# Designing a minibinder for ribosomal protein L22

The target is 50S ribosomal protein L22 from an unclassified member of the Microgenomates group: MTLIKARNKFVRMSPRKIRQLVDHVKALSPAMALSQLEFVPKAAALPLAKTIRQAIANASHNLKIDQKSLKFKEIFVDEGKAAKRADKSHGSRFDRGIIKKKNSHITVILESR

The starting binder is a helical protein of 90 residues: MLEIIIHTIRVITLTALIKAVNDRMEWRRRHIGEYDEISEMLERMQHRLITMLFHHNAMLYELAQTNEFARRRYEAQAEPIRRIMRRIYG

Predicted starting complex, target first:
């Protein structure tokens, strides 16, 4: 059993929006998920699809695994505050003009059958 | 053959409905600004619509692997959605 990981950090979108789509794609094969996400008219579909595509590419390019044999092990979305980024610097100092723009980190873990 | 037409119509309809709900949610965000019970209802509605979309599109995708008519329908549906996605973030 081989695990393949890909991560898309600093996505300028709230985790809630991305997680809404994660629920729909977990049950699908990675290839099917990419195909289905093309038909979703939501902005969150793009970064999720990018992360999945990268994970498939990692498996096929680096490990020579057939992408049809891959399945999702785990997909999770973290909040950007774990990235120790500028939001604390700007928002903490004056409270005025606090930008409530959330960042997300998308992690896709695939497994080989 | 009738299955392909039915699934195609349903995918087109669901895509349009999802976009309409998304546009209403965006309108409310800009003009009302606060998250309320109607915002929750719209999100739940959209979640169910996406579930239905995935179901019908998966059926059509599987048919497209072996049926040329289904393949042409599947590919033709993707183009309008690409335009919508470009408009949303481009």
């Amino acid at each position: 059993m081989t695990l393949i990981k890909a991560r898309n950090k600093f996505v300028r979108m709230s985790p809630r929006k991305i997680r809404q789509l994660v629920d729909h794609v977990k049950a699908l094969s990675p290839a099917m998920a990419l195909s289905q996400l093309e038909f979703v008219p939501k902005a969150a579909a793009l970064p999720l699809a990018k992360t999945i595509r990268q994970a498939i590419a990692n498996a096929s390019h680096n490990l020579k695994i057939d992408q049809k044999s891959l399945k999702f092990k785990e997909i999770f979305v973290d909040e950007g505050k774990a990235a120790k980024r500028a939001d604390k610097s700007h928002g903490s100092r004056f409270d005025r003009g606090i930008i409530k723009k959330k960042n997300s980190h998308i992690t896709v873990i695939l497994e080989s059958r | 053959m009738l299955e392909i037409i039915i699934h195609t119509i349903r995918v087109i309809t669901l895509t349009a409905l999802i976009k309409a709900v998304n546009d209403r949610m965006e309108w409310r965000r800009r003009h009302i600004g606060e998250y309320d019970e109607i915002s929750e209802m719209l999100e739940r509605m959209q979640h169910r619509l996406i579930t239905m979309l995935f179901h019908h599109n998966a059926m059509l995708y599987e048919l497209a692997q072996t049926n040329e008519f289904a393949r042409r329908r599947y590919e033709a549906q993707a183009e309008p959605i690409r335009r919508i996605m470009r408009r949303i973030y481009g």

The site is a mostly helical stretch of the target from Arg16 to Ala44, with Leu28, Val40 and Pro41 in loops. It mixes polar side chains, such as Gln20, His24 and Gln36, with nonpolar ones, such as Met32 and Phe39. Every structure and outcome here is computed, and none is measured in a laboratory. Each round mutates the working design, the best one so far, and is judged against it.

1. Do Asn22→Leu and Ile50→Tyr help or hurt? They hurt predicted binding. Asn22, in the binder's first helix, grazes the target's Pro41 and Lys42, while Ile50, in the second, rests against the target's His24. The variant has no reliable pose. A bulky tyrosine may crowd His24, but either mutation could be responsible, and both are dropped.

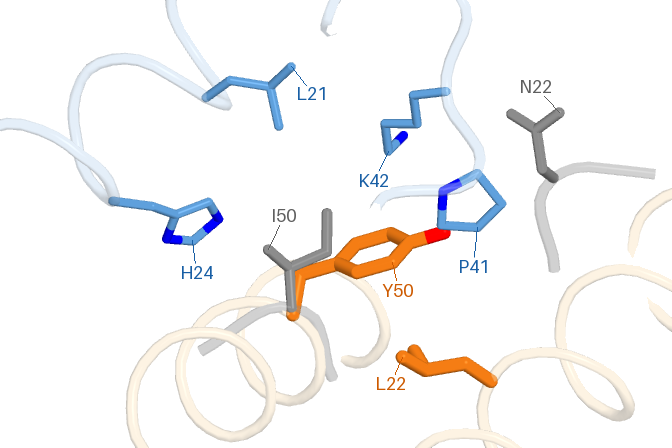
Ile50→Tyr and Asn22→Leu near the target's Leu21, His24, Pro41 and Lys42, with old side chains gray, new ones orange and target residues blue. Only one of the repeated predictions is pictured each time, with dashes for its possible hydrogen bonds; a bond that most other predictions lack is treated as absent in the text.

2. If you order the variant with Tyr61→Phe and Leu63→Tyr, should you expect better or worse binding? Better, by prediction, and it becomes the working design. Both mutations lie in the second helix. Phe61 packs against the target's Met32 and Ser35 as tyrosine did, and position 63 has no lasting contact either way. Losing a hydroxyl may suit the greasy methionine, but the contacts do not explain the gain. Binder Arg29 also comes near the target's like-charged Lys17.

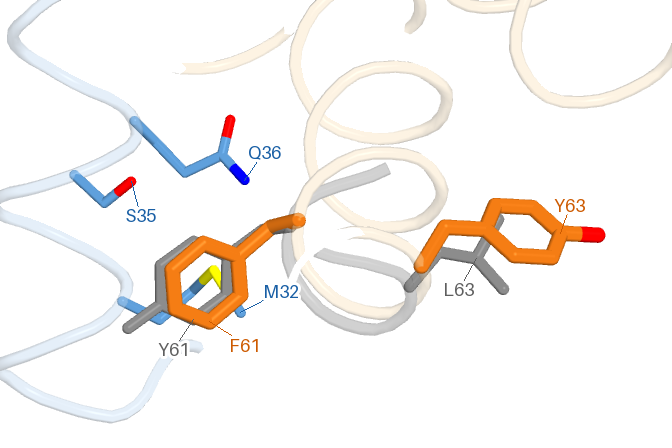
Tyr61→Phe and Leu63→Tyr, with the target's Met32, Ser35 and Gln36.

3. With Phe54→Met and Ala78→Ser, does the binder still hold on as well? No, its predicted hold is weaker. Phe54, midway along the second helix, lies against the target's His24, Val25, Leu28, Gln36 and Val40. Ala78, in the third helix, meets the target's Phe39. No convincing pose emerges. Flexible methionine may fill the ring's space poorly, or polar serine may sit badly against Phe39.

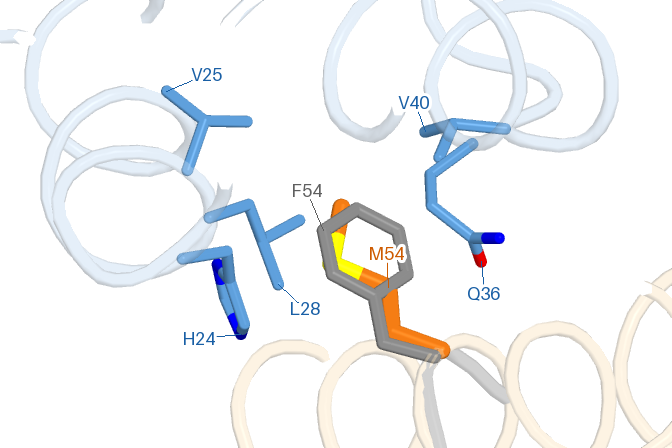
Phe54→Met among the target's His24, Val25, Leu28, Gln36 and Val40.

4. Does Ala58→Arg improve predicted binding? No, it is roughly neutral, so alanine stays. This second-helix alanine just brushes the target's Gln36. Arginine also reaches Leu28 and Met32, but only lightly, and binder Tyr35 comes to rest on the target's Arg16. There seems to be room for a long side chain, but little for its charge to do.

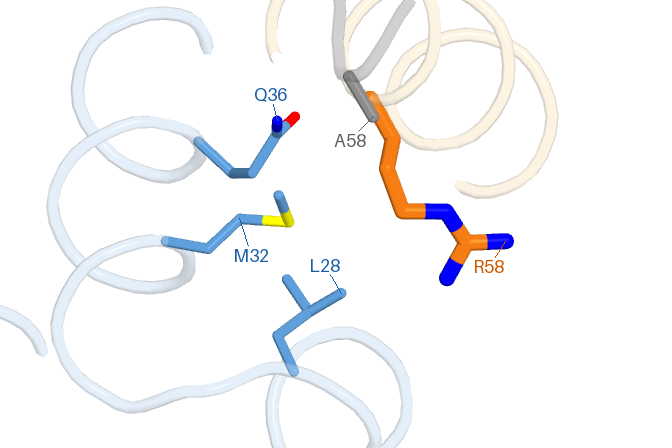
Ala58→Arg beside the target's Leu28, Met32 and Gln36.

5. Would Asn57→Glu and Tyr74→Asn hurt the binder's grip? Yes, they are predicted to weaken it greatly. Asn57, in the second helix, hydrogen-bonds to the target's Gln36 and packs against it and Phe39. Tyr74, in the third, hydrogen-bonds to the target's Ser35 and also leans on Phe39. The variant cannot be placed with confidence, perhaps because both sources of polar pairing and packing change at once.

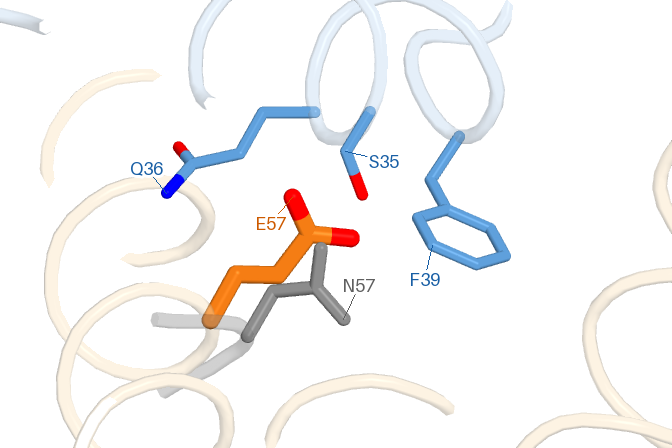
Asn57→Glu near the target's Ser35, Gln36 and Phe39.

6. True or false: Ile50→Val and Tyr74→Gly would cost some binding? True, and the predicted loss is large. Valine shortens the side chain facing the target's His24. Glycine removes the ring that reached Ser35 and Phe39, and tends to loosen a helix. No dependable pose remains. As in round 5, losing Tyr74 is a plausible cause, though it is never changed alone.

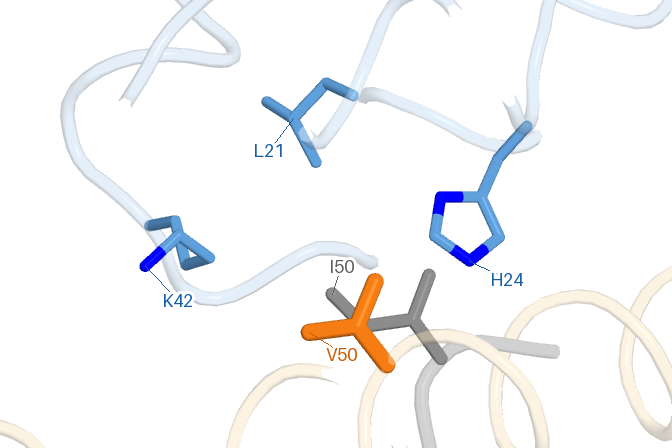
Ile50→Val with the target's Leu21, His24 and Lys42.

7. Is the pairing of Phe54→Met with Asn57→Ser a help or a hindrance? A hindrance to predicted binding. The binder's original residues sit a helical turn apart, and both touch the target's Gln36. Serine can form hydrogen bonds but may be too short to replace asparagine's, while methionine lacks the flat face of phenylalanine. With the pose uncertain, the blame cannot be divided.

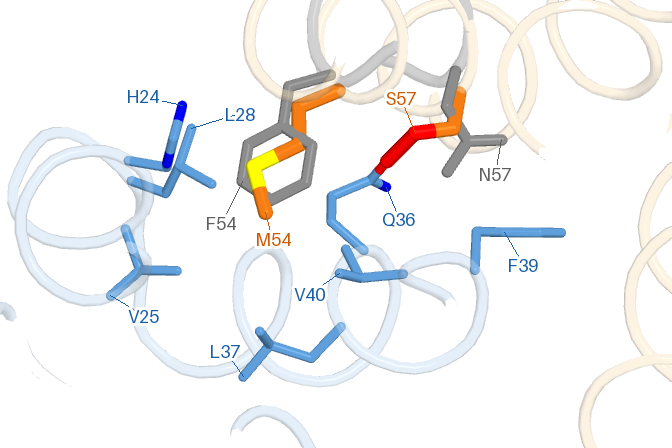
Phe54→Met and Asn57→Ser, facing target residues that include His24, Gln36, Phe39 and Val40.

8. Suppose you are considering the variant with Ile18→Val and Glu43→Asp: does it bind better or worse? Worse, in the prediction. Ile18, in the first helix, packs against the target's Pro41. Glu43, in the second, forms a salt bridge with the target's Arg16 and a hydrogen bond with Gln20. Each replacement keeps the chemistry but is a carbon shorter, so lost reach may be why no clear pose appears.

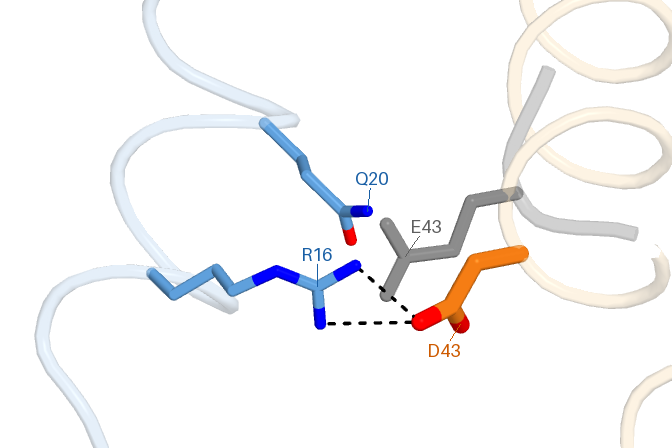
Glu43→Asp near the target's Arg16 and Gln20.

9. Does the binder hold on as well after His47→Gln and Thr51→Arg? Yes, it is predicted to hold about as well, and the working design stands. Both original residues hydrogen-bond from the second helix to the target's His24, and His47 also packs against it. Gln47 keeps a hydrogen bond there and packs against Gln20, whereas Arg51 only skims His24. Binder Met85 leaves the target's Lys42. Glutamine's amide may preserve enough of the polar pairing.

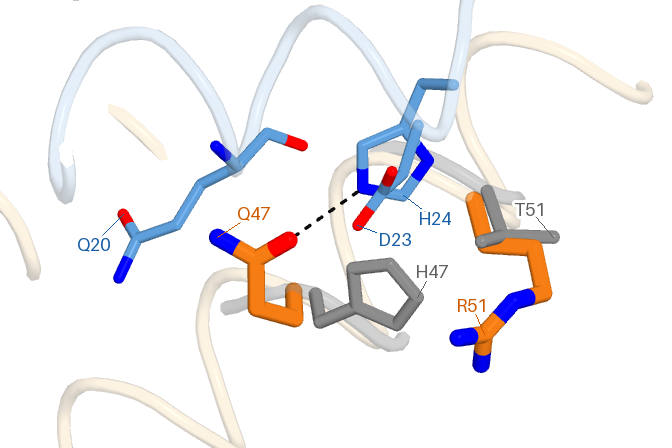
His47→Gln and Thr51→Arg opposite the target's Gln20, Asp23 and His24.

10. Do Ile18→Met and Asn57→Ile improve binding? No, they make predicted binding far worse, leaving no trustworthy pose. Methionine changes the shape offered to the target's Pro41, and isoleucine's side chain cannot hydrogen-bond to Gln36. Every variant replacing Asn57 fares badly, which suggests that its short amide fits here, although each carries a second mutation.

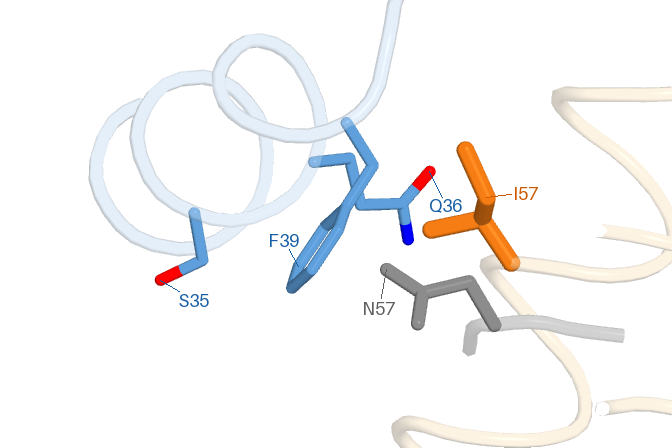
Asn57→Ile by the target's Ser35, Gln36 and Phe39.

11. Would Thr15→Leu and Leu53→Arg weaken the grip? Yes, severely, according to the prediction. Thr15, in the first helix, sits against the target's Pro41, and Leu53, in the second, against the target's Phe39. The variant finds no settled position. Arginine may bring a charge into a nonpolar contact, or leucine may be too large beside the proline.

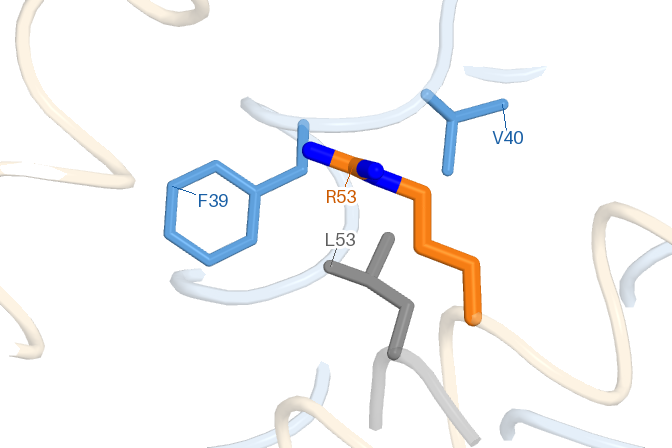
Leu53→Arg next to the target's Phe39 and Val40.

12. True or false: His47→Ser would cost the binder some binding? False; it gains predicted binding and becomes the working design. Serine gives up histidine's packing and hydrogen bonds with the target's His24, and bonds to Gln20 instead. Binder Gln46 also bonds to Gln20, and binder Tyr35 packs against Arg16, while binder Tyr89 leaves Lys42. The smaller side chain may let this part of the helix settle toward Gln20.

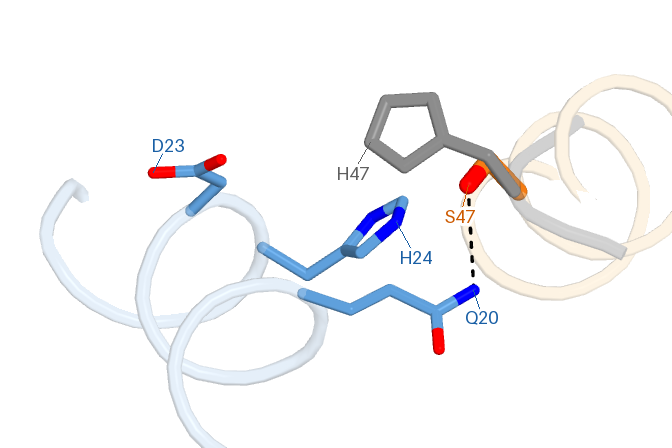
His47→Ser with the target's Gln20, Asp23 and His24.

13. Do Phe54→Met and Tyr89→Phe help or hurt? They hurt, by prediction. Met54 still touches the target's His24, Val25 and Gln36, but loses Leu28, Val40 and a backbone hydrogen bond to Gln36. At the end of the third helix, Phe89 meets the target's Pro41, whereas tyrosine met Ala43 and Leu46. Binder Leu53 picks up Val40, but the Gln46 bond to Gln20 disappears, as does a salt bridge from binder Glu26 to the target's Lys17. Thinner packing and lost polar links could both contribute.

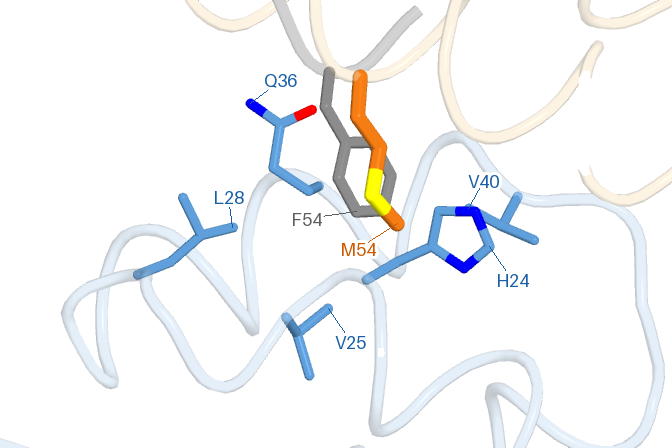
Phe54→Met amid the target's His24, Val25, Leu28, Gln36 and Val40.

14. If you order the His55→Tyr variant, will it bind better or worse? Neither; predicted binding is about the same, so histidine stays. Although this second-helix position neighbors Phe54, neither ring makes steady contact with the target. Adjacent residues in a helix point roughly 100 degrees apart, so one can be in the interface while the next misses it.

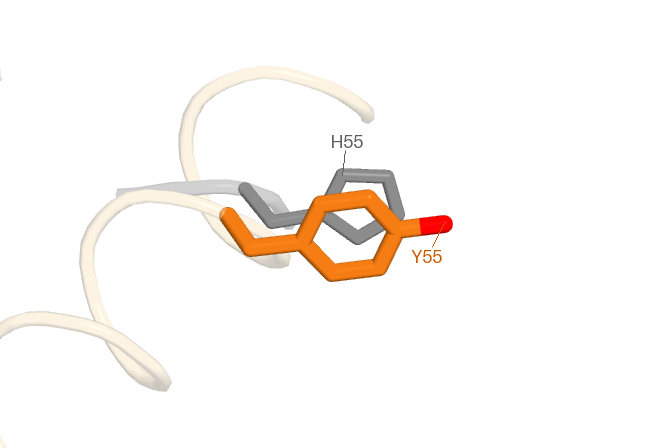
His55→Tyr, with no target residue close enough to be drawn.

15. With Ile12→Thr and Ser47→His, does the binder hold on as well as before? Yes, its predicted hold is far better, and this becomes the working design. The pose shifts. Where serine bonded to the target's Gln20, His47 packs against Gln20, Asp23 and His24 and hydrogen-bonds to Asp23. Binder Thr51 now packs against His24, and Ala58 against Leu28 and Gln36. In the first helix, Val11 leaves the target's Phe39, and Thr15 and Ile18 leave Pro41. Because histidine is restored, only Ile12→Thr separates this design from the lower-ranked one of round 2. Position 12 has no steady target contact before or after, so its effect is presumably indirect, perhaps through how the binder's helices sit together.

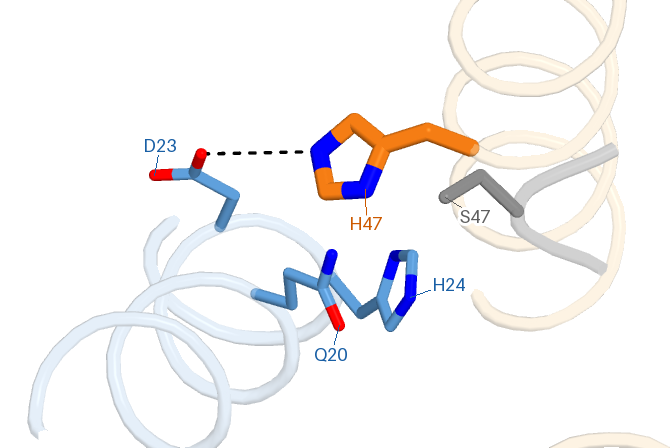
Ser47→His facing the target's Gln20, Asp23 and His24.

16. Do His55→Ile and Arg82→Tyr improve binding? No, the predicted effect is roughly neutral, and neither is kept. In the shifted pose, position 55 only grazes the target's Leu28, whichever residue it holds. In the third helix, Tyr82 packs against the target's Phe39 as arginine did. An aromatic ring seems to offer no advantage over arginine's long stem.

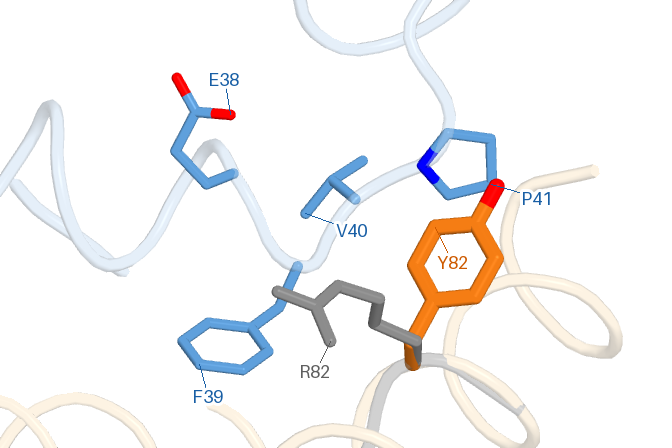
Arg82→Tyr beside the target's Glu38, Phe39, Val40 and Pro41.

17. Would Glu43→Lys and Arg82→Glu hurt the grip? No, binding is expected to hold steady, and the working design is unchanged. Lys43 loses the salt bridge to the target's Arg16 and finds no regular partner, while Glu82 still packs against Phe39. With both charges reversed at little cost, the salt bridge looks dispensable in this pose, and position 82 seems to contribute mainly packing.

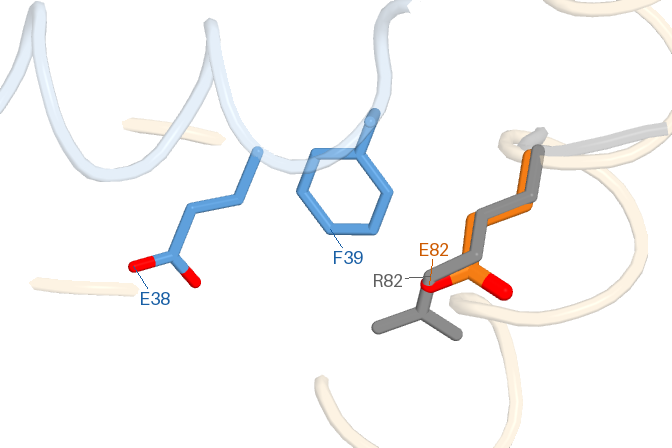
Arg82→Glu near the target's Glu38 and Phe39.

18. True or false: Arg82→Val and Tyr89→Phe would cost some binding? True; predicted binding falls sharply, and no credible pose survives. Tyr89 now nestles against the target's Leu21, Val40 and Pro41 and hydrogen-bonds to His24, which phenylalanine cannot do without the hydroxyl. That is a tempting explanation, but short, branched valine may also miss Phe39 or unsettle the helix.

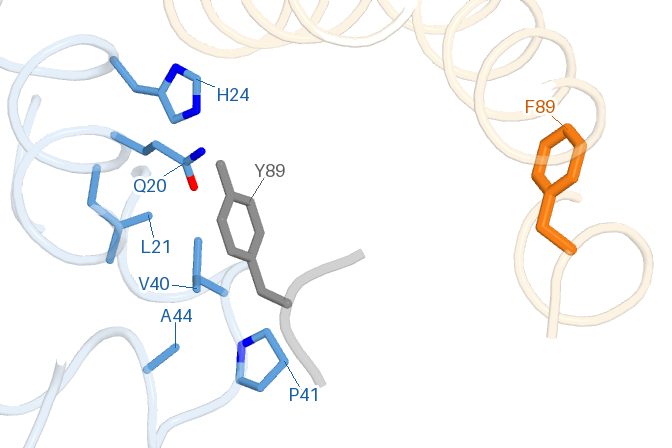
Tyr89→Phe, laid onto the earlier design's pose, with target residues including Leu21, His24, Val40 and Pro41.

19. Do Phe54→Val and Arg82→Lys help or hurt? Neither, in the prediction, so they are left out. Val54 keeps the target's His24 and Gln36 but loses Val25 and Val40, while Lys82 still rests on Phe39. Binder Phe61 gains packing against Met32, and binder Tyr74 a hydrogen bond to Gln36, which may compensate. Despite the earlier methionine results, position 54 does not require a ring in this pose.

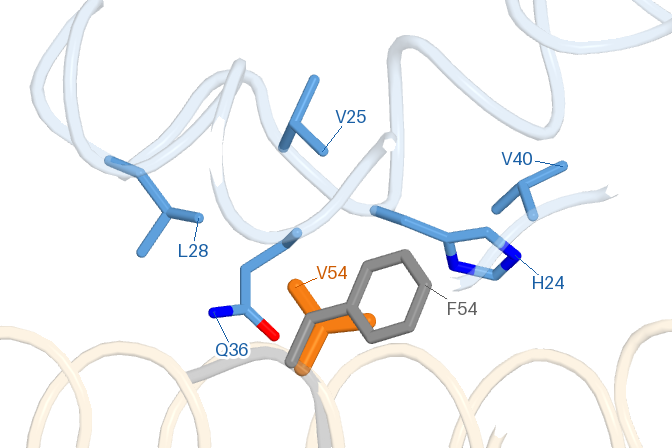
Phe54→Val with the target's His24, Val25, Leu28, Gln36 and Val40.

The best design overall comes from round 15. It carries Ile12→Thr, Tyr61→Phe and Leu63→Tyr, has a confidently modelled interface, and is predicted to bind far better than the start: MLEIIIHTIRVTTLTALIKAVNDRMEWRRRHIGEYDEISEMLERMQHRLITMLFHHNAMLFEYAQTNEFARRRYEAQAEPIRRIMRRIYG

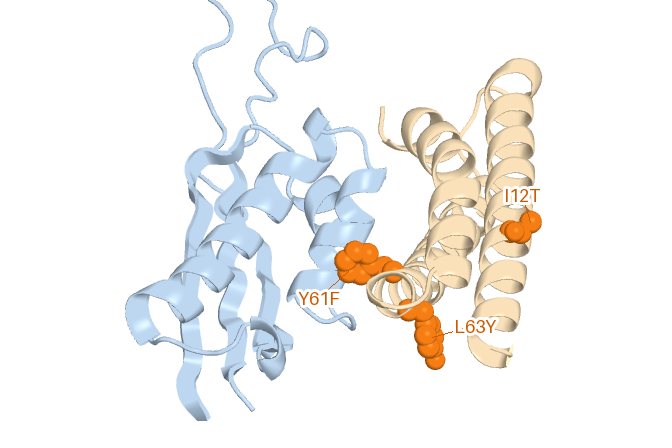
The final complex, with the target pale blue, the binder pale orange and side chains that differ from the start as orange spheres.

The predictions favor a binder whose second and third helices carry the interface. Around the target's Gln20, Asp23 and His24, they favor hydrogen-bonding side chains at binder positions 47 and 51, histidine and threonine in the best design, with Ile50 packed alongside. Farther along, they favor nonpolar Phe54 over Val25 and Val40, the amide of Asn57 against Gln36, and Ala58 and Phe61 near Met32 and Ser35.

From the third helix, the target's Phe39 is covered by Tyr74, Ala78, Ile81, Met85 and a long or large side chain at 82, whose charge seems to matter little. Tyr89 suits the patch by Leu21, Val40 and Pro41, with its hydroxyl reaching His24. Away from the target, threonine is favored over isoleucine at position 12.

The predictions argue against replacing Asn57, shrinking Tyr74, removing the hydroxyl of Tyr89, or placing methionine at 54. They also give reason for caution with changes to Ile18 or Ile50, arginine at 53 and valine at 82. All of these warnings come from paired mutations, so they mark likely risks without fixing the blame on any single residue.